A surface that mixes greasy side chains with charged ones poses an awkward chemical problem: a binder has to cover the first kind without stranding the second away from water. The site here, on a DUF6538 domain-containing protein from Oceanospirillales, is such a surface, with leucines, lysine and arginines on its helices and a loop alongside. The binder is a nanobody, numbered sequentially along its chain rather than by an antibody scheme. All structures and outcomes here come from computation, so they are plausible but untested.

Target sequence: MLHKLVQKHHPFVVLRGNTYYFRYALPLHLRKLGPTLPAEVKRSLSTDSFTEAVSMVGAKFPLIKLLRRCQDASVIQSLLGRLVDFSAQLKDWVDE

Starting nanobody: EVQLVESGGGLVQAGGSLRLSCVASGIIFWDSIMAWYRQPPGNERDWVATIFASLSEYADSVKGRFTVSRDNAKNTLYLQMNSLEPEDTATYYCWDFQHLIWGQGTLVTVSS

Backbone model:
């Protein structure tokens, strides 16, 4: 059990206690675009399943790719808001 | 009511082109993060392209061949598909990240 948890990792997925979290650290070149941009965003995935957590975060990959190309702080702020909203992706992936 | 309706699918020979459309109603289209996904027969849906404002990004498998665009006056999202290959055969769906809805899909069949 412990070896399985230690041997598994995924970008942007962190375990805190019994619950997986999404964590995205904003790259320095994006943070520089505006003084109000956060150093990171973080959100509970409300699951103790690594496989489910990876699936939920994987659904955010299109937004992460888009975010890397942003040059406008207000667009970055809007994308960060969408990035941490897991209500639809939890419903879509779990219910399917 | 919020709706997305895809169209433009069909049968096309390898090397050919198609343009898909997705007409949105009941949403604030200009502020939406929109995407195209595709579901090959017997497989899961795969991400194809995403657009927000003037930014767009693509899956590696379609980069250079597909172009996503939008016409905010017509509440329409487009996917221009060039140099089509049999592996592009799938049902194509549009998706709205903000309103969390799918369209009904449009089938693209690429023959060799």
């Amino acid at each position: 059990m412990l070896h399985k948890l230690v041997q598994k990792h995924h970008p942007f997925v962190v375990l805190r206690g019994n619950t997986y979290y999404f964590r995205y650290a904003l790259p320095l070149h994006l943070r520089k675009l505006g003084p109000t941009l956060p150093a990171e965003v973080k959100r509970s995935l409300s699951t103790d399943s690594f496989t489910e957590a990876v699936s939920m975060v994987g659904a955010k990959f299109p937004l992460i790719k888009l975010l890397r190309r942003c040059q406008d702080a207000s667009v970055i702020q809007s994308l960060l808001g969408r990035l941490v909203d897991f209500s639809a992706q939890l419903k879509d992936w779990v219910d399917e | 009511e919020v709706q997305l309706v895809e169209s433009g699918g069909g049968l096309v020979q390898a090397g050919g082109s198609l343009r898909l459309s997705c007409v949105a109603s009941g949403i604030i289209f200009w502020d939406s993060i929109m995407a195209w996904y595709r579901q090959p027969p017997g497989n899961e849906r795969d991400w194809v392209a995403t657009i927000f404002a003037s930014l767009s990004e693509y899956a590696d498998s379609v980069k250079g061949r597909f172009t996503v665009s939008r016409d905010n006056a017509k509440n329409t999202l487009y996917l221009q598909m060039n140099s089509l290959e049999p592996e592009d055969t799938a049902t194509y769906y549009c998706w709205d990240f903000q309103h969390l809805i799918w369209g009904q899909g449009t089938l693209v069949t690429v023959s060799s």

At the outset, the nanobody's Ile33 (CDR1), Phe52 and Leu55 (CDR2) and Phe97 (CDR3) lie against the target's helices, while its Asp31 and Gln98 engage the target's Arg82. Each variant carries swaps in the nanobody and is compared with the best design so far.

The swap I33D is predicted to bind worse. Ile33 rests against the target's Leu63, Leu79 and Arg82, whereas the aspartate variant cannot be placed reliably. Even with an arginine nearby, burying a carboxylate between leucines is probably too costly.

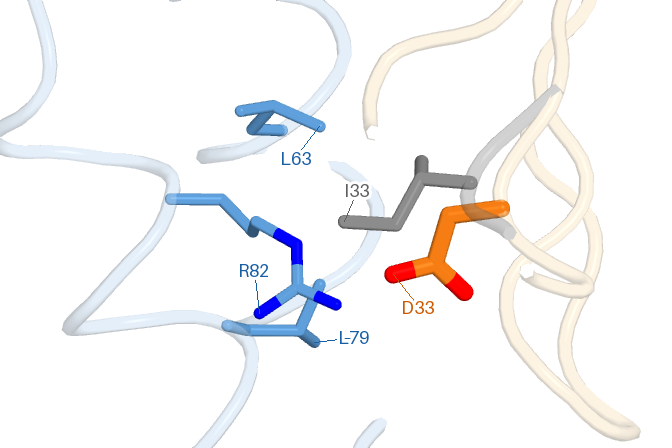
I33D, laid onto the earlier pose near the target's Leu63, Leu79 and Arg82, with the old side chain gray, the new one orange and target residues blue. The close-ups each come from a single predicted structure, whose polar contacts are dashed; the text counts only contacts that most of the models share.

S56A, in CDR2, is also predicted to bind worse. Ser56 has a backbone hydrogen bond to the target's Arg69, and with alanine the docking becomes uncertain. Alanine keeps the same backbone, so the contacts do not readily explain the loss.

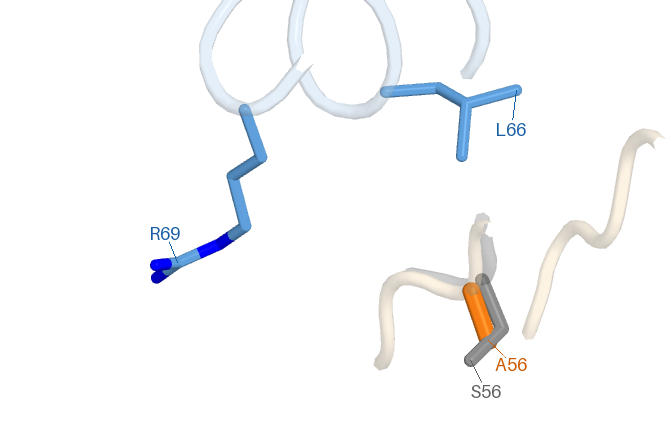
S56A beside the target's Leu66 and Arg69.

Pairing I33D with L100P, in CDR3, gives worse predicted binding and no dependable complex. Leu100 had touched the target's Ala88. Since I33D is unfavorable alone, this says little about proline.

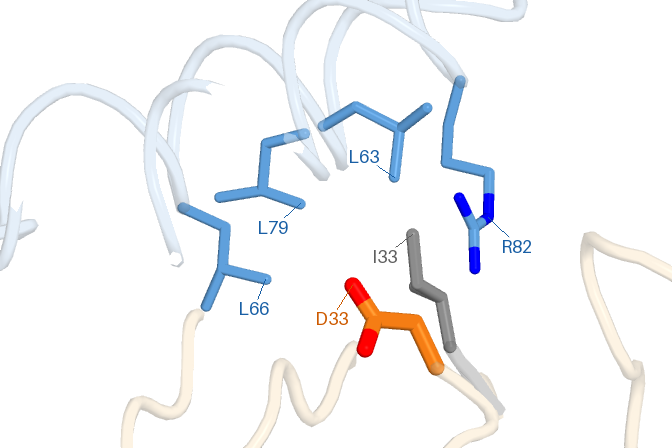
I33D from the double swap, laid onto the earlier pose near the target's Leu63, Leu66, Leu79 and Arg82.

E57D, in CDR2, is predicted to bind better and becomes the best design so far. Glu57 lies against the target's Lys65 and Leu66 without forming an ion pair. Aspartate, one methylene shorter, makes a salt bridge with Lys65 and touches Arg69, suggesting that the same charge is now better positioned. The nanobody's Phe52 also gains contact with the target's Arg82.

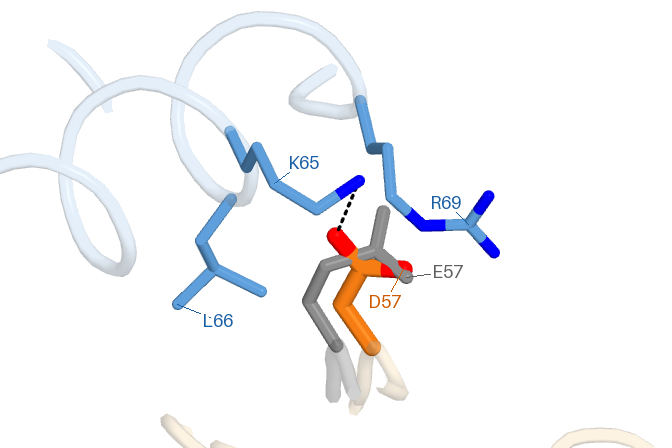
E57D among the target's Lys65, Leu66 and Arg69.

With I33Q, predicted binding is far worse. Isoleucine's contacts with the target's Leu63 and Arg82 give way to an unresolved pose. Glutamine is neutral, so polarity itself, and not just charge, seems unwelcome here.

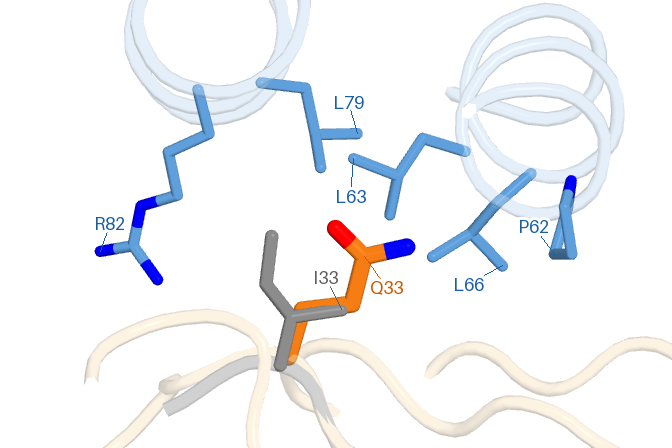
I33Q, laid onto the earlier pose near the target's Pro62, Leu63, Leu66, Leu79 and Arg82.

The S56V variant is predicted to bind worse, although the backbone hydrogen bond to the target's Arg69 survives. Taken with alanine, this suggests that the position prefers a polar side chain.

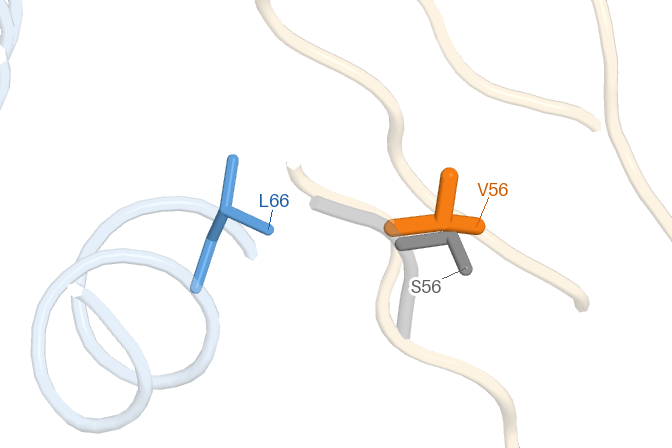
S56V next to the target's Leu66.

F52L is predicted to bind far worse. The phenyl ring spans the target's Val75, Ser78, Leu79 and Arg82, and with leucine no convincing arrangement emerges. Hydrophobicity alone is apparently insufficient without the ring's broad, flat face.

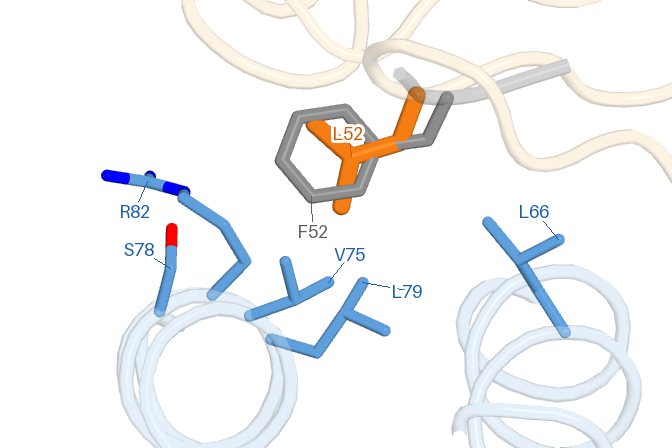
F52L with the target's Leu66, Val75, Ser78, Leu79 and Arg82.

Together, S32D in CDR1 and F52Y give worse predicted binding. Ser32 only grazes the target's Arg82, and aspartate finds no lasting partner. Tyrosine keeps the contacts with the target's Val75, Ser78 and Leu79 and adds a hydrogen bond to Ser78, but loses Arg82. Either swap could be responsible, and an extra hydrogen bond clearly guarantees nothing.

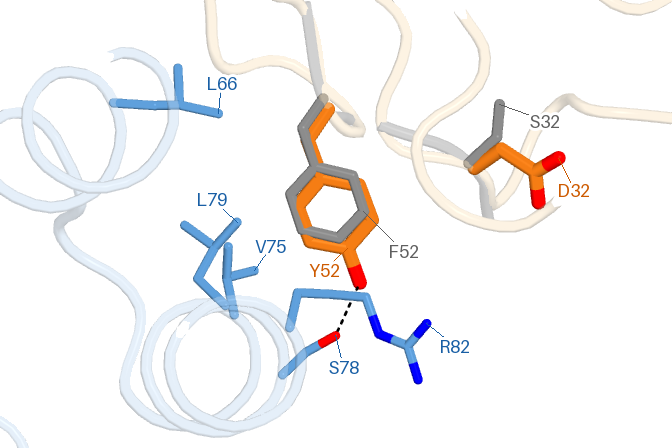
F52Y and S32D, with the target's Leu66, Val75, Ser78, Leu79 and Arg82.

F52V is predicted to bind far worse, leaving the nanobody without a settled position. Valine is smaller still than leucine and presumably cannot cover the target's surface from Val75 to Arg82.

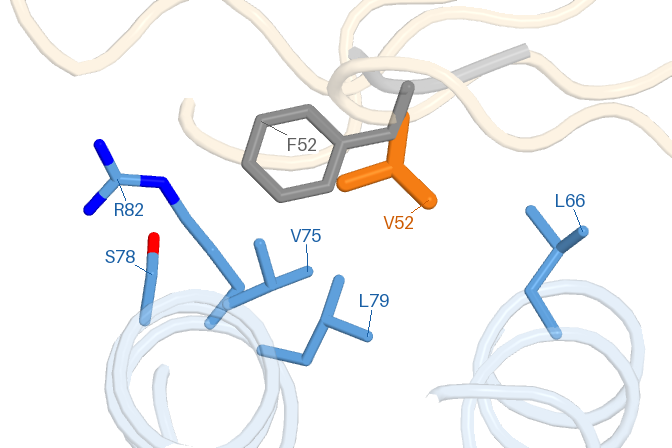
F52V with the target's Leu66, Val75, Ser78, Leu79 and Arg82.

For T50G, in CDR2, the prediction is far worse binding and an uncertain pose. Thr50 only brushes the target's Pro62 and Leu66, which hardly accounts for so large an effect. Glycine may leave a cavity or loosen the strand leading to the nanobody's Phe52.

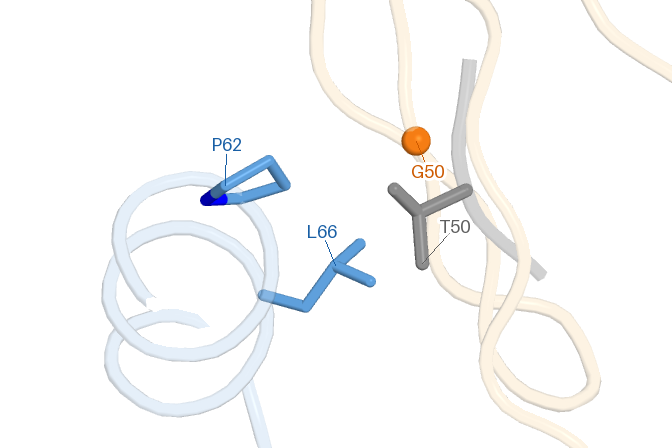
T50G near the target's Pro62 and Leu66.

D57Q is predicted to bind far worse. Asp57 pairs with the target's Lys65 and touches Arg69, while the glutamine variant has no trustworthy docking. An amide can hydrogen-bond, but it lacks the charge these basic neighbors seem to call for.

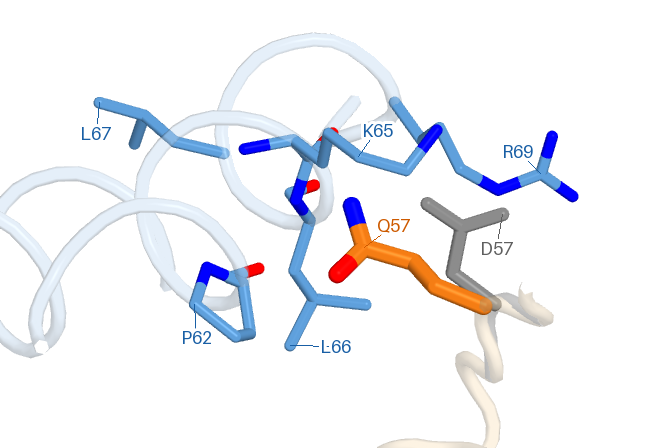
D57Q, laid onto the earlier pose near the target's Pro62, Lys65, Leu66, Leu67 and Arg69.

Q98N, in CDR3, is predicted to bind better and is carried forward alongside Asp57. By this stage Gln98 only skims the target's Arg82, whereas the shorter asparagine sits against it. Yet the nanobody's Asp31 loses its salt bridge and backbone hydrogen bond to that arginine, and Phe52 loses touch with it too, so the contacts explain the gain only partly.

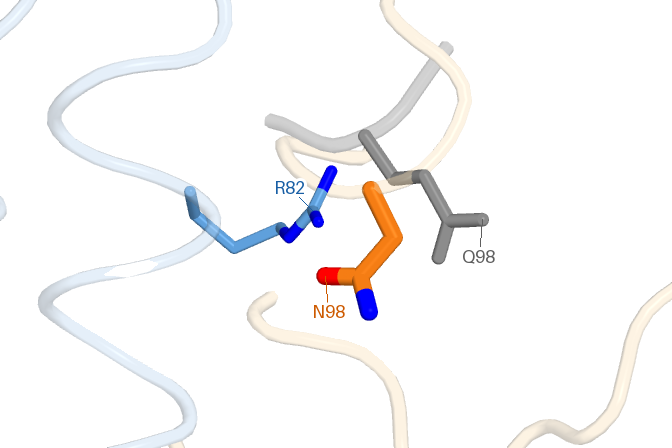
Q98N beside the target's Arg82.

Reversing a charge with D57R makes predicted binding far worse. The salt bridge to the target's Lys65 goes, and no reliable pose replaces it, as one might expect when two positive groups are brought together.

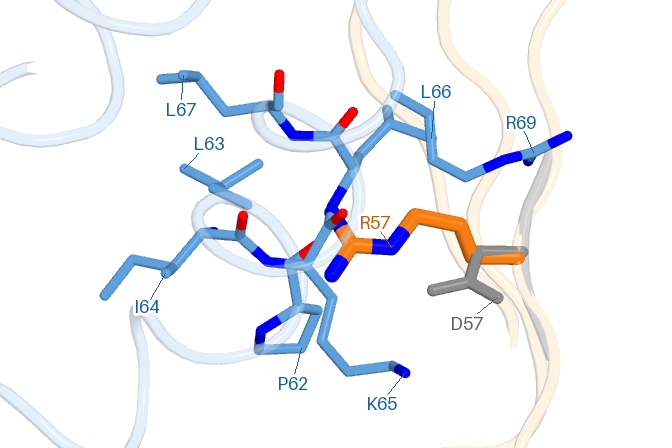
D57R, laid onto the earlier pose near the target's Pro62, Leu63, Ile64, Lys65, Leu66, Leu67 and Arg69.

The CDR2 pair A53L and D57F is predicted to bind far worse, with an ill-defined complex. Ala53 has only marginal contact with the target's Val75, and phenylalanine cannot replace Asp57's ion pair with the target's Lys65. The lost charge is a likely cause, but added bulk at either position could contribute.

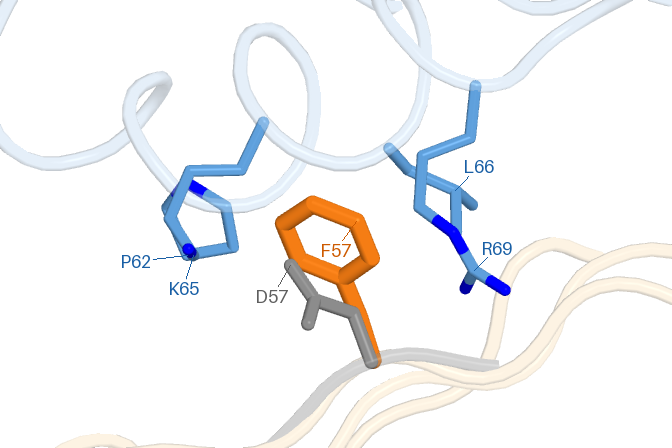
D57F from the double swap, laid onto the earlier pose near the target's Pro62, Lys65, Leu66 and Arg69.

D57M alone is likewise predicted to bind far worse, and its placement is doubtful. Methionine is flexible and could in principle lie along the target's Lys65, but that appears to be no substitute for a salt bridge.

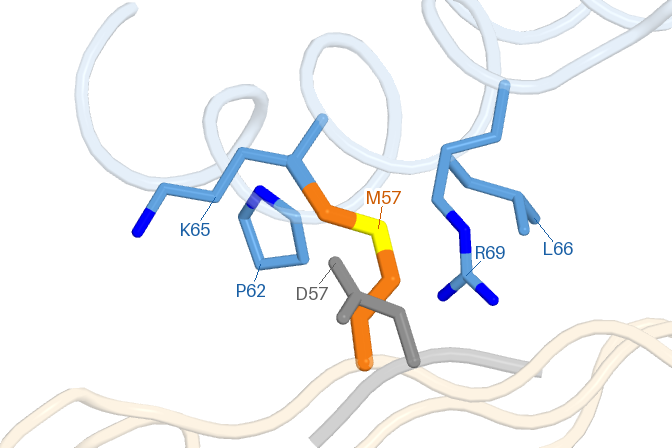
D57M with the target's Pro62, Lys65, Leu66 and Arg69.

S56D is predicted to bind better and joins Asp57 and Asn98 in the best design so far. The backbone hydrogen bond to the target's Arg69 persists, and no new contact appears at this step. A negative charge near that arginine is a plausible benefit, consistent with nonpolar alanine and valine faring worse than serine.

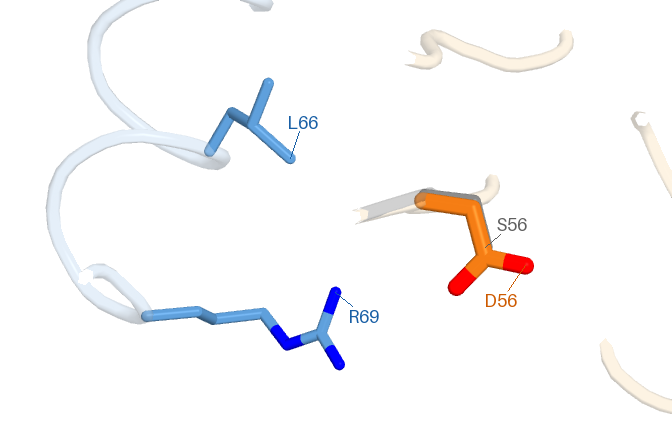
S56D beside the target's Leu66 and Arg69.

In this new background, F52L is predicted to bind worse. Leucine now holds on to the target's Val75 and Leu79 but misses Ser78, which phenylalanine reaches. The penalty is milder than before, perhaps because the rest of the interface is better anchored.

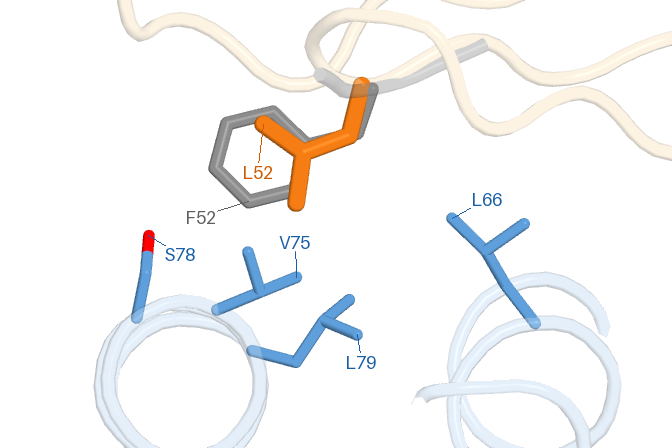
F52L with the target's Leu66, Val75, Ser78 and Leu79.

Combining I33V with L100K is predicted to bind better, and both are kept. Valine preserves the contacts with the target's Leu63 and Leu79 while giving up Arg82. Leu100 had only glanced off the target's loop, whereas lysine lies along Asp85, Ser87 and Gln89, forming a salt bridge with Asp85, a hydrogen bond with Ser87 and a main-chain hydrogen bond with Leu90. It also comes near the target's like-charged Arg82, a possible cost. The nanobody's Asp57 regains contact with the target's Arg69. The loop contacts are an appealing explanation, but neither swap is tested alone.

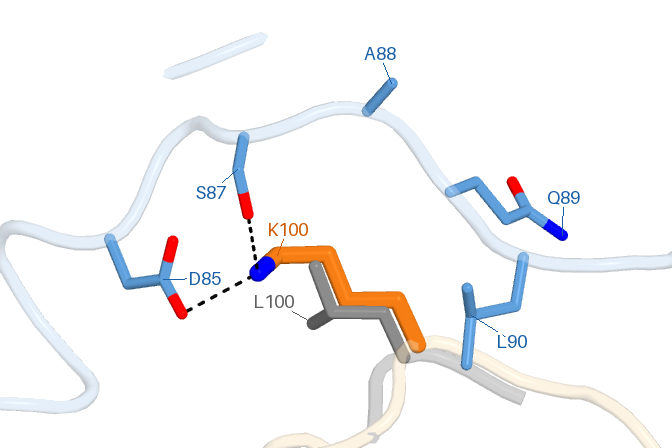
L100K with the target's Asp85, Ser87, Ala88, Gln89 and Leu90.

That variant is the best overall, carrying I33V, S56D, E57D, Q98N and L100K. It is predicted to bind far better than the starting nanobody, with a confidently modelled interface in which Asp56 also forms a salt bridge with the target's Arg69.

Final nanobody: EVQLVESGGGLVQAGGSLRLSCVASGIIFWDSVMAWYRQPPGNERDWVATIFASLDDYADSVKGRFTVSRDNAKNTLYLQMNSLEPEDTATYYCWDFNHKIWGQGTLVTVSS

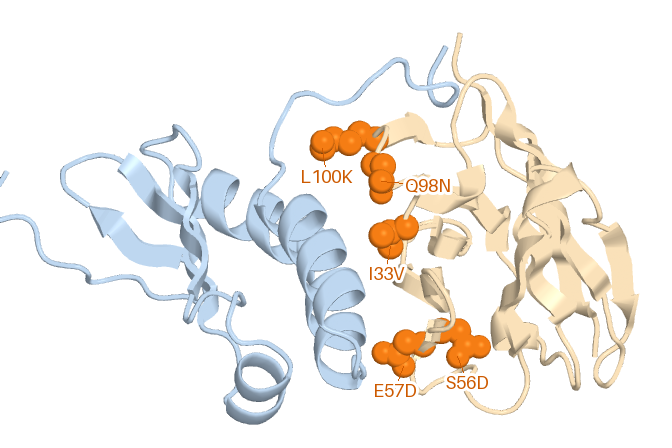
The whole final complex, with the target pale blue, the nanobody pale orange and the side chains that differ from the start as orange spheres.

For this target, the predictions favor a nonpolar center with matched charges around it. The center takes a branched hydrophobic residue at nanobody position 33, against the target's Leu63 and Leu79, and phenylalanine at 52, across its Val75, Ser78 and Leu79. The nanobody's Trp47, Leu55 and Phe97 add further packing, though they are never varied. Aspartates at 56 and 57 suit the target's Arg69 and Lys65, and asparagine at 98 suits its Arg82. Lysine at 100 complements the target's Asp85 loop, with the caveat that it is only seen together with Val33.

The same predictions argue against polar residues at nanobody position 33, smaller aliphatic ones at 52, glycine at 50 and nonpolar ones at 56. At 57, every neutral or positive replacement tried is predicted to bind far worse, so the short acidic side chain is the one to keep.